Design review of a minibinder against the flagellar basal-body rod protein FlgC

Target sequence, FlgC from Pseudomonadota: MDMLQSINVSAGGMFAQSMRMKVASENIANADSVQSANGEGAYRAKQVTFESVLNRSTGMTEVRAKTSQDMKTDMKMVYNPGSDLADDRGFVTMPNVDSTIESINMREAQRSYEANLSAITTAREMATRTLDMLR

Starting binder sequence: GAINVNEDYAMYFIDPKDFNLDDFDVLKLPVKLPGMKIYELKDGSLLDIVDKKGKRFIIYFIKRQ

The two are predicted to dock like this:
């Protein structure tokens, strides 16, 4: 793998991890949002999916990221019949956010981001040293 | 120069002398991420990070024209 390919892979990793951090932050900030602004009810956690796409022109794999709602994890139901938001059975729908898990995801994303940054800076330093040696 | 990410985005390392971070709002994070600030952008990503060696980087993911 040449230095250009290594740099591109690391940049894709940094992009992916920055998206993960932003989504986790939004989820944590909305962990108690039981009524969305558009009237759709409680906030649903967002997730980021990553696709590896081969660029046929360069032969390099590129990373694309898409944000969507997590429709697989069940919403939490809390019995609170005194709440204005309670249903006919006395239950309030709460976001499907686990702040502890989201916090772990943010720290994981930071560590991965830093690893990719180290890889890029090392590759750039090696390229600079090579040019200096040719003088 | 630009570093390729994908069809939609390129990445730049920005010299702090060439860029005024005061024009951007720091994203308020509910989790402490030591040595990292993330800025609010409508499109793209802007980060101010200090690595383990204490070296500072400003990293900007910009949508391609």

All structures and binding changes described here were predicted by a computational model, and none was observed in an experiment.

1. The first candidate changed binder phenylalanine 13 to isoleucine, lysine 28 to arginine and leucine 47 to glutamate. Its predicted recognition of the target was far poorer, and the starting design remained the current lead. Phe13 had rested on target Leu117, Ile120 and Arg124, and Leu47 on target Tyr113, while Lys28 only grazed target Ser25. The candidate could not be placed reliably. Lost hydrophobic contact at positions 13 and 47 was a plausible cause, although neither mutation was isolated.

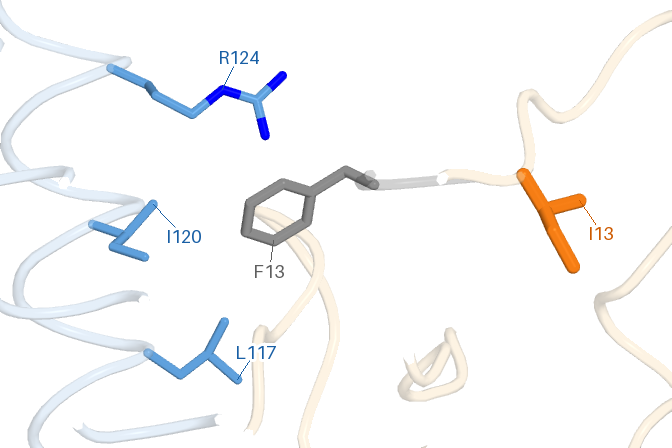
Phenylalanine 13 to isoleucine, overlaid on the earlier pose, with the old side chain gray, the new one orange, and target Leu117, Ile120 and Arg124 blue. The close-ups each come from a single predicted structure, whose polar contacts are dashed; the text counts only contacts that most of the models share.

2. With binder methionine 36 changed to glutamate, the current lead was predicted to remain by far the better binder. Met36, on the fourth strand, had lain against target Met21, Gln110 and Tyr113, and no dependable binding mode emerged for its replacement. This largely nonpolar patch probably could not compensate a carboxylate for the loss of its surrounding water.

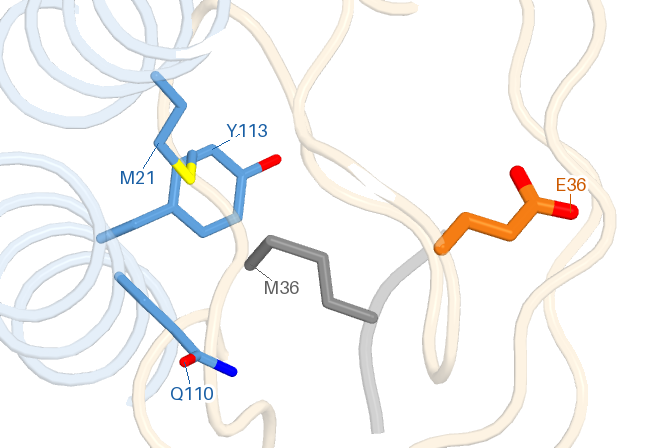
Methionine 36 to glutamate, overlaid on the earlier pose beside target Met21, Gln110 and Tyr113.

3. Changing binder leucine 33 to isoleucine, aspartate 48 to asparagine and isoleucine 59 to tyrosine gave a predicted improvement, and this candidate became the current lead. Asp48 had lacked a steady partner, whereas Asn48 hydrogen-bonded to target Ser18 and Tyr113. Residue 33 exchanged target Arg107 for Met21, and residue 59 kept target Met14 and Leu117 but lost Tyr113. The binder also shifted, and its Lys28 formed a salt bridge with target Glu26. The new hydrogen bonds offered an explanation, but this candidate alone could not assign credit.

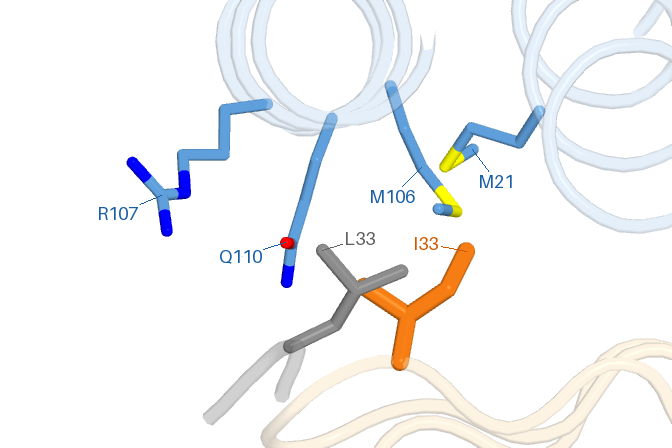
Leucine 33 to isoleucine, with target Met21, Met106, Arg107 and Gln110.

4. Binder isoleucine 3 to valine, methionine 11 to arginine and phenylalanine 61 to isoleucine together seemed to hurt predicted binding badly, and were dropped. Ile3 had touched target Ile7 and Asn8, Met11 target Ala11, and Phe61 target Met14 and Phe15. The model found no convincing complex. Shrinking two hydrophobic side chains while adding a charge may have been too much for this mostly nonpolar stretch of helix.

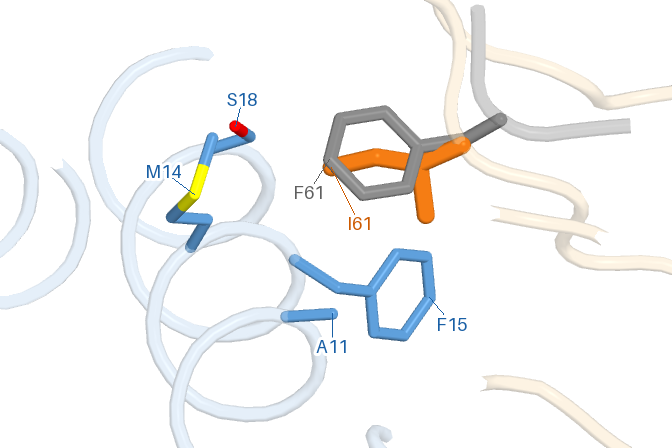
Phenylalanine 61 to isoleucine, overlaid on the earlier pose near target Ala11, Met14, Phe15 and Ser18.

5. With binder isoleucine 38 changed to valine and phenylalanine 61 to methionine, the modelled association was weaker than in the current lead. Ile38 had sat against target Ser18 and Met21, but valine, one carbon smaller, scarcely reached Met21. Met61 kept the contacts with target Met14 and Phe15, while binder Asp8 lost its salt bridge to target Arg64. Either the shorter reach or the missing aromatic ring could have loosened the fit.

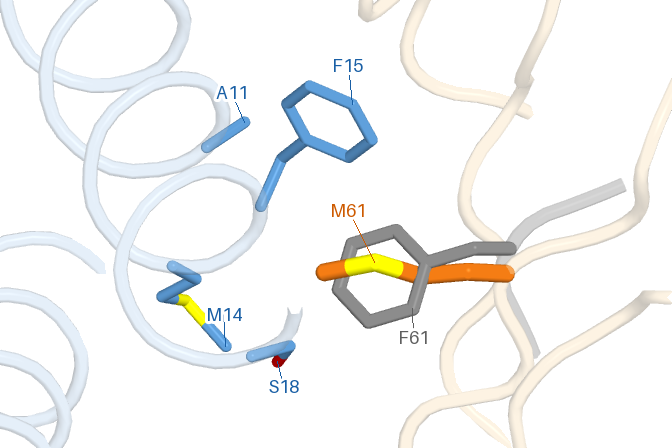
Phenylalanine 61 to methionine, with target Ala11, Met14, Phe15 and Ser18.

6. Binder aspartate 25 to proline, lysine 32 to valine and asparagine 48 to aspartate made for a much worse predicted binder. Of the original residues, only Asn48 had engaged the target steadily, through Ser18 and Tyr113. That made its replacement the leading suspect, although the candidate's position was uncertain and the other mutations could have affected the binder's own fold.

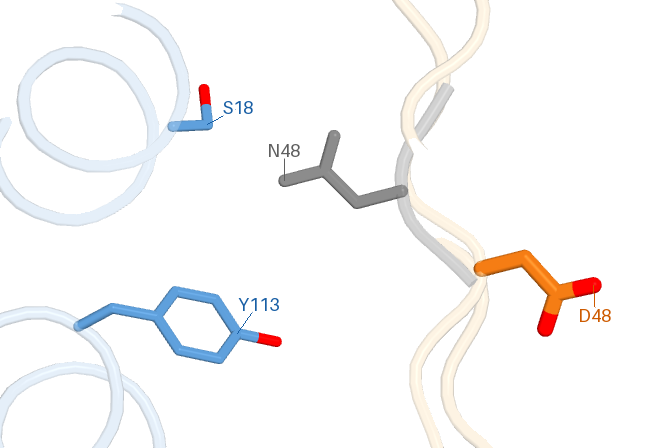
Asparagine 48 to aspartate, with target Ser18 and Tyr113.

7. In the candidate changing binder phenylalanine 13 to leucine, isoleucine 38 to valine and leucine 46 to arginine, predicted recognition was far poorer. Phe13 had contacted target Arg124, Ile38 target Ser18 and Met21, and Leu46 target Phe15 and Lys22. No trustworthy arrangement was found. Arginine may have been repelled by target Lys22, and the two smaller side chains probably gave up packing as well.

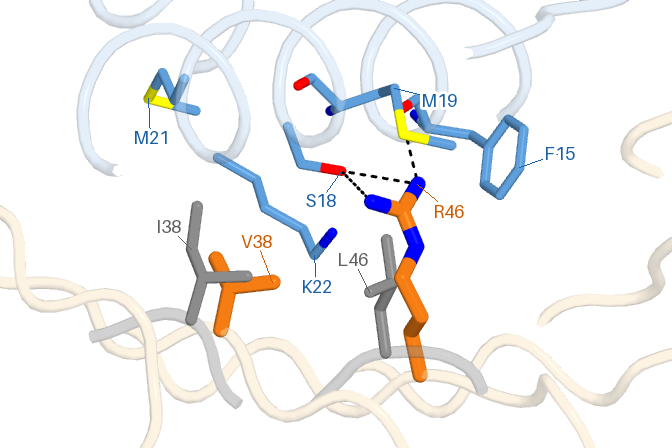
Leucine 46 to arginine and isoleucine 38 to valine, with target Phe15, Ser18, Met21 and Lys22.

8. Set against a candidate changing binder valine 31 to isoleucine, the current lead was expected to be the better binder. Both side chains met target Lys22 and Ser25 from the third strand, so the contacts did not explain the loss. The extra carbon reached no new partner.

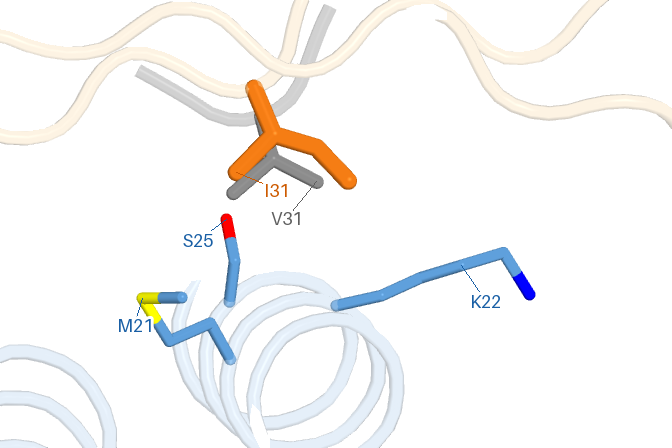
Valine 31 to isoleucine, with target Met21, Lys22 and Ser25.

9. Binder asparagine 48 to aspartate, this time alone, gave a large predicted impairment. The amide had hydrogen-bonded to target Ser18 and Tyr113, and with aspartate the model could not settle on a complex. The two side chains are almost the same size, but aspartate cannot donate a hydrogen bond and is costlier to bury. The site therefore appeared to prefer a neutral amide, and this mutation was enough to account for the outcome of candidate 6.

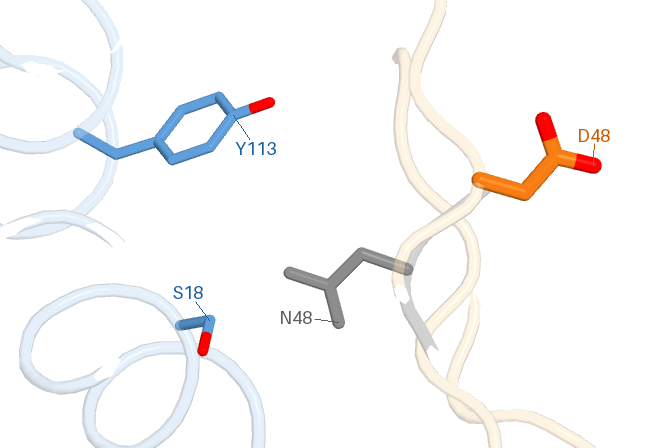
Asparagine 48 to aspartate, beside target Ser18 and Tyr113.

10. Binder aspartate 8 to arginine, phenylalanine 13 to leucine and leucine 46 to isoleucine appeared to harm computed binding greatly. Arg8 lost the salt bridge that aspartate had made with target Arg64, as expected of a charge reversal. Leu13 still touched target Arg124. Leu46 had leaned on target Phe15 and Lys22, whereas isoleucine, which branches nearer the backbone, only brushed Phe15 and Met19. Both charge and shape may have contributed.

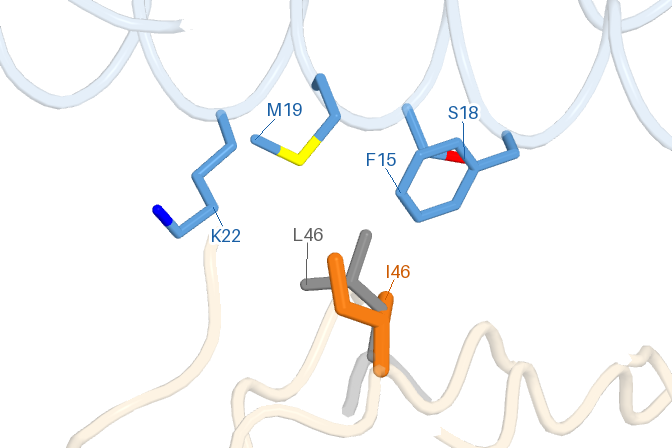
Leucine 46 to isoleucine, with target Phe15, Ser18, Met19 and Lys22.

11. With binder aspartate 8 changed to valine, tyrosine 9 to alanine and lysine 52 to tyrosine, the predicted hold on the target was far weaker than in the current lead. Asp8 had paired with target Arg64, Tyr9 had lain on target Phe15, and Lys52 had just reached target Glu114. The new contacts could not be read reliably, but removing an acid and a neighbouring aromatic ring was a likely cause.

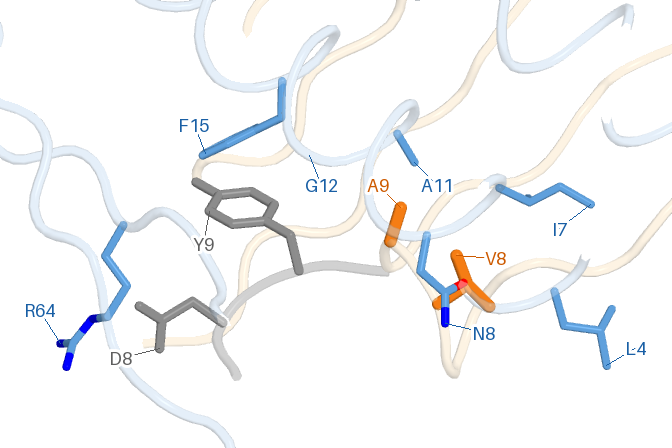
Aspartate 8 to valine and tyrosine 9 to alanine, overlaid on the earlier pose near target residues including Ala11, Phe15 and Arg64.

12. Binder lysine 52 to phenylalanine made for a better predicted binder and was carried forward into the current lead. Where lysine had only skimmed target Glu114, the ring settled against both Glu114 and Leu117. Binder Phe57 also gained contact with target Leu117, and binder Glu7 with target Arg64, although binder Val5 left target Ala11. The gain probably came from covering more nonpolar surface around target Leu117.

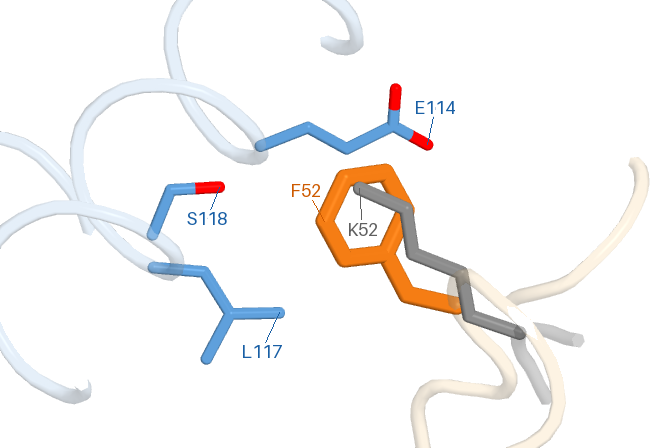
Lysine 52 to phenylalanine, with target Glu114, Leu117 and Ser118.

13. After binder isoleucine 3 was changed to leucine, phenylalanine 57 to serine and phenylalanine 61 to arginine, modelled recognition was much poorer. Ile3 had met target Ile7 and Asn8, Phe57 target Leu117, and Phe61 target Met14 and Phe15. The candidate had no well-defined placement. Replacing two rings with a small polar group and a charge probably weakened hydrophobic contact with both target helices.

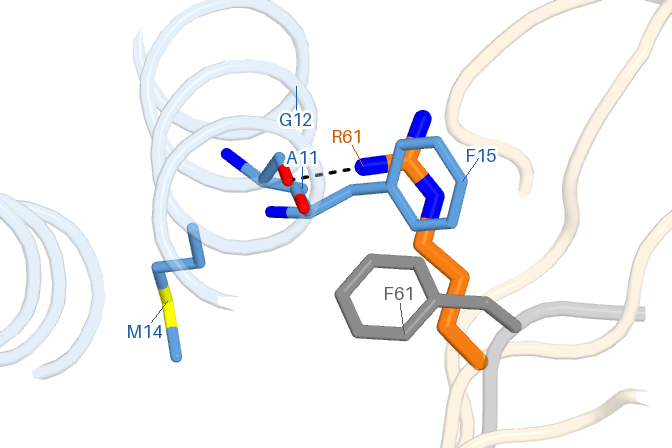
Phenylalanine 61 to arginine, with target Ala11, Gly12, Met14 and Phe15.

14. Changing binder glutamate 7 to aspartate and methionine 36 to lysine left the current lead much the better binder in the prediction. Asp7 kept the salt bridge to target Arg64 but sat close to the like charge of target Glu62. Lys36 still lay against target Met21 and Tyr113. Together with candidate 2, this suggested that position 36 disfavoured either charge, though repulsion at position 7 may have shared the blame.

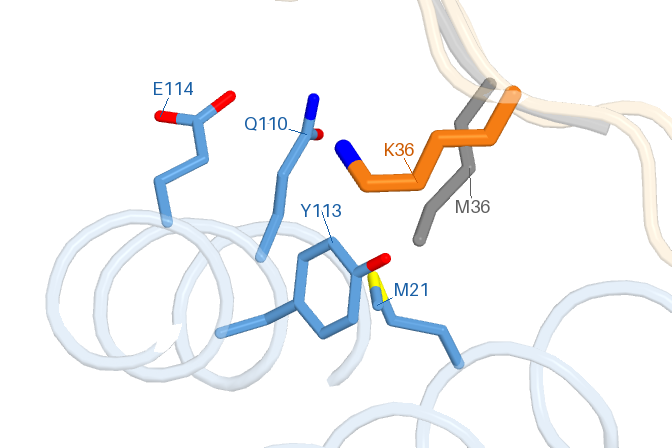
Methionine 36 to lysine, with target Met21, Gln110, Tyr113 and Glu114.

15. Binder tyrosine 9 to isoleucine with isoleucine 33 to alanine amounted to a predicted impairment. Ile9 preserved the contact with target Phe15. Ile33 had fitted against target Met21 and Met106, whereas alanine made only glancing contact with Met21 and Gln110. Binder Asn4 also lost its hydrogen bond to target Glu62. A methyl group was probably too small at position 33, although the effect of position 9 was not separated.

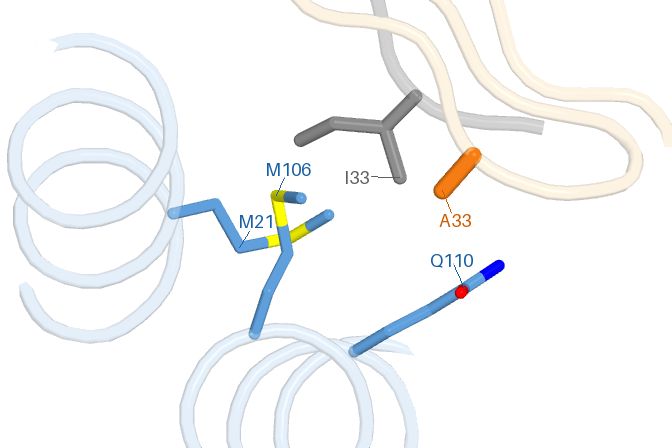
Isoleucine 33 to alanine, with target Met21, Met106 and Gln110.

16. Binder asparagine 4 to leucine, tyrosine 9 to phenylalanine and leucine 46 to lysine seemed to hurt predicted binding severely. Leu4 lost the hydrogen bond to target Glu62, while Phe9 stayed on target Phe15. Lys46 also retained Phe15 but gave up target Met19 and Lys22. The missing hydrogen bond and a positive charge near target Lys22 were both plausible causes.

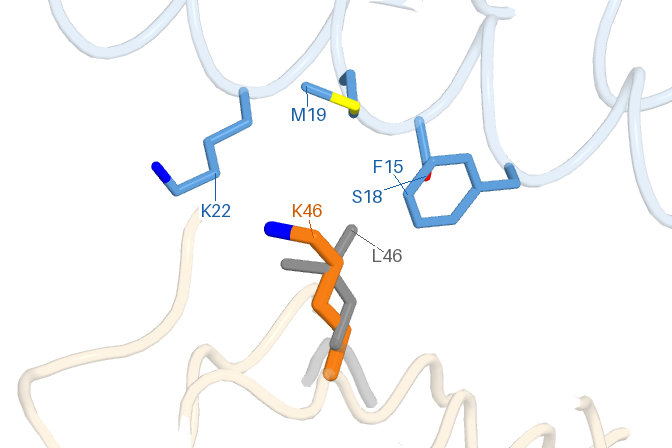
Leucine 46 to lysine, with target Phe15, Ser18, Met19 and Lys22.

17. With binder methionine 11 changed to lysine and isoleucine 33 to methionine, computed binding was about as strong as in the current lead, which was kept. Lys11 still contacted target Ala11, perhaps through its aliphatic stem, and Met33 retained target Met106 while trading Met21 for Gln110. Binder Ile3 left target Ile7 and Asn8 for Phe15, and the first strand gained backbone hydrogen bonds to target Val63 and Ala65. Gains and losses may have cancelled.

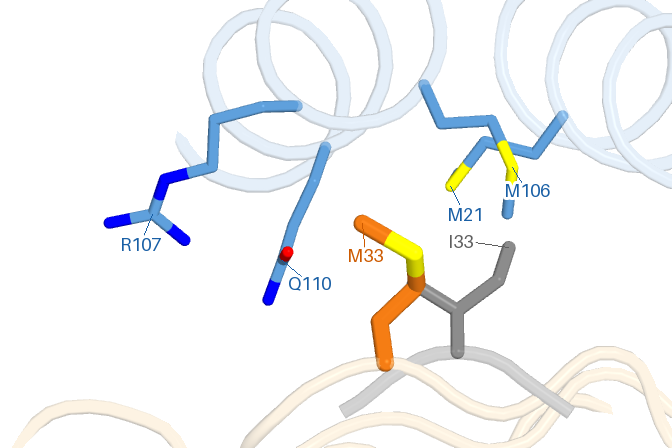
Isoleucine 33 to methionine, with target Met21, Met106, Arg107 and Gln110.

18. Binder isoleucine 33 to leucine and tyrosine 59 to isoleucine made for a better predicted binder, which became the current lead. Leu33 added target Gln110 to Met21 and Met106. Ile59 kept target Met14 but released Leu117, which binder Phe13 now reached. Binder Met11 and Met36 gained target Met14 and Gln110, respectively, suggesting a closer fit across the sheet. Both mutations restored starting residues, which pointed again to Asn48 as the useful part of candidate 3.

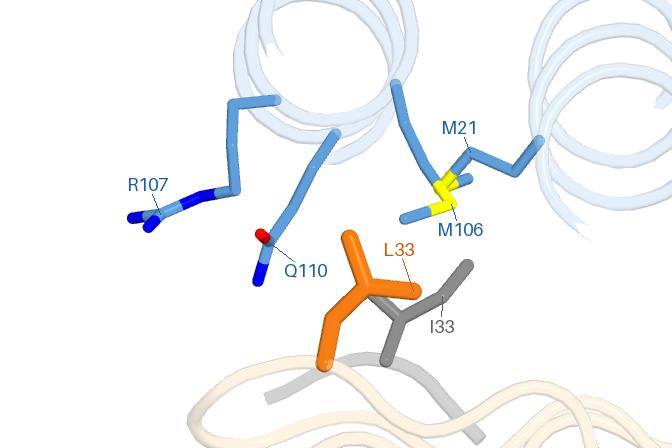
Isoleucine 33 to leucine, with target Met21, Met106, Arg107 and Gln110.

19. In the candidate changing binder valine 26 to isoleucine and isoleucine 62 to leucine, predicted recognition was essentially intact, and the current lead was retained. Neither position engaged the target steadily before or after, which was consistent with these conservative mutations making little difference.

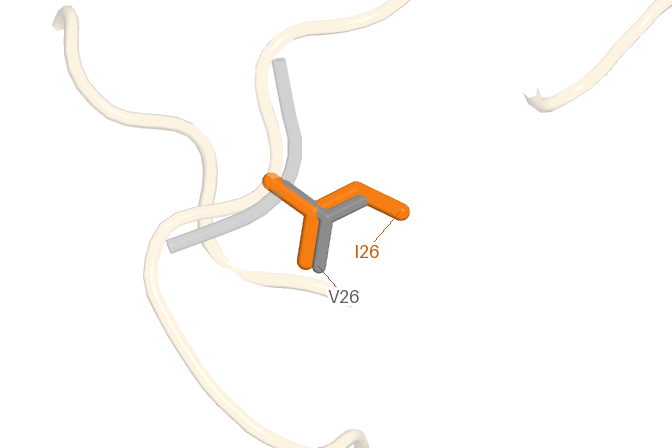
Valine 26 to isoleucine, with no target residue near enough to be drawn.

The best design was candidate 18, which was predicted to bind far better than the starting design. It differed from the start only by aspartate 48 to asparagine and lysine 52 to phenylalanine.

Final binder sequence: GAINVNEDYAMYFIDPKDFNLDDFDVLKLPVKLPGMKIYELKDGSLLNIVDFKGKRFIIYFIKRQ

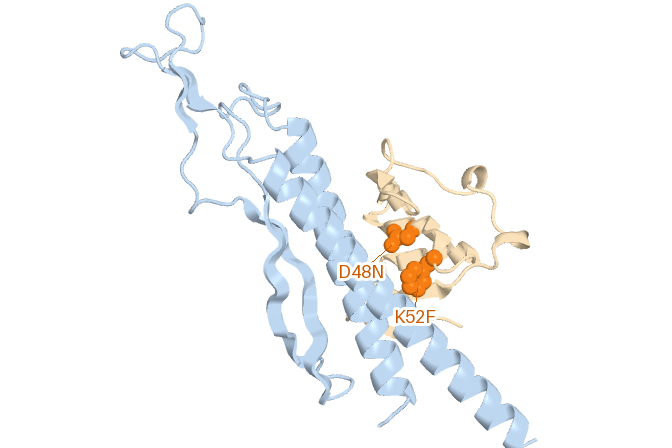
The final complex, with the target pale blue, the binder pale orange and the side chains that differ from the start as orange spheres.

Overall, the predictions favoured a largely hydrophobic sheet laid across the FlgC helices, with a neutral amide at binder position 48 to hydrogen-bond with target Ser18 and Tyr113. Single mutations gave the firmest evidence: asparagine over aspartate at 48, phenylalanine over lysine at 52 beside target Leu117, methionine over glutamate at 36 against target Met21 and Tyr113, and valine over isoleucine at 31 near target Ser25.

Combined mutations gave softer support for binder Phe61 on target Met14 and Phe15, binder Phe13 and Phe57 around target Leu117, and substantial aliphatic side chains at binder positions 33, 38, 46 and 59. At the edge, the favoured designs paired an acidic binder loop with target Arg64. The predictions argued against charges at binder positions 36 and 48 and, less certainly, against positive charges at 46 and 61 or smaller side chains at 13, 33, 38 and 57.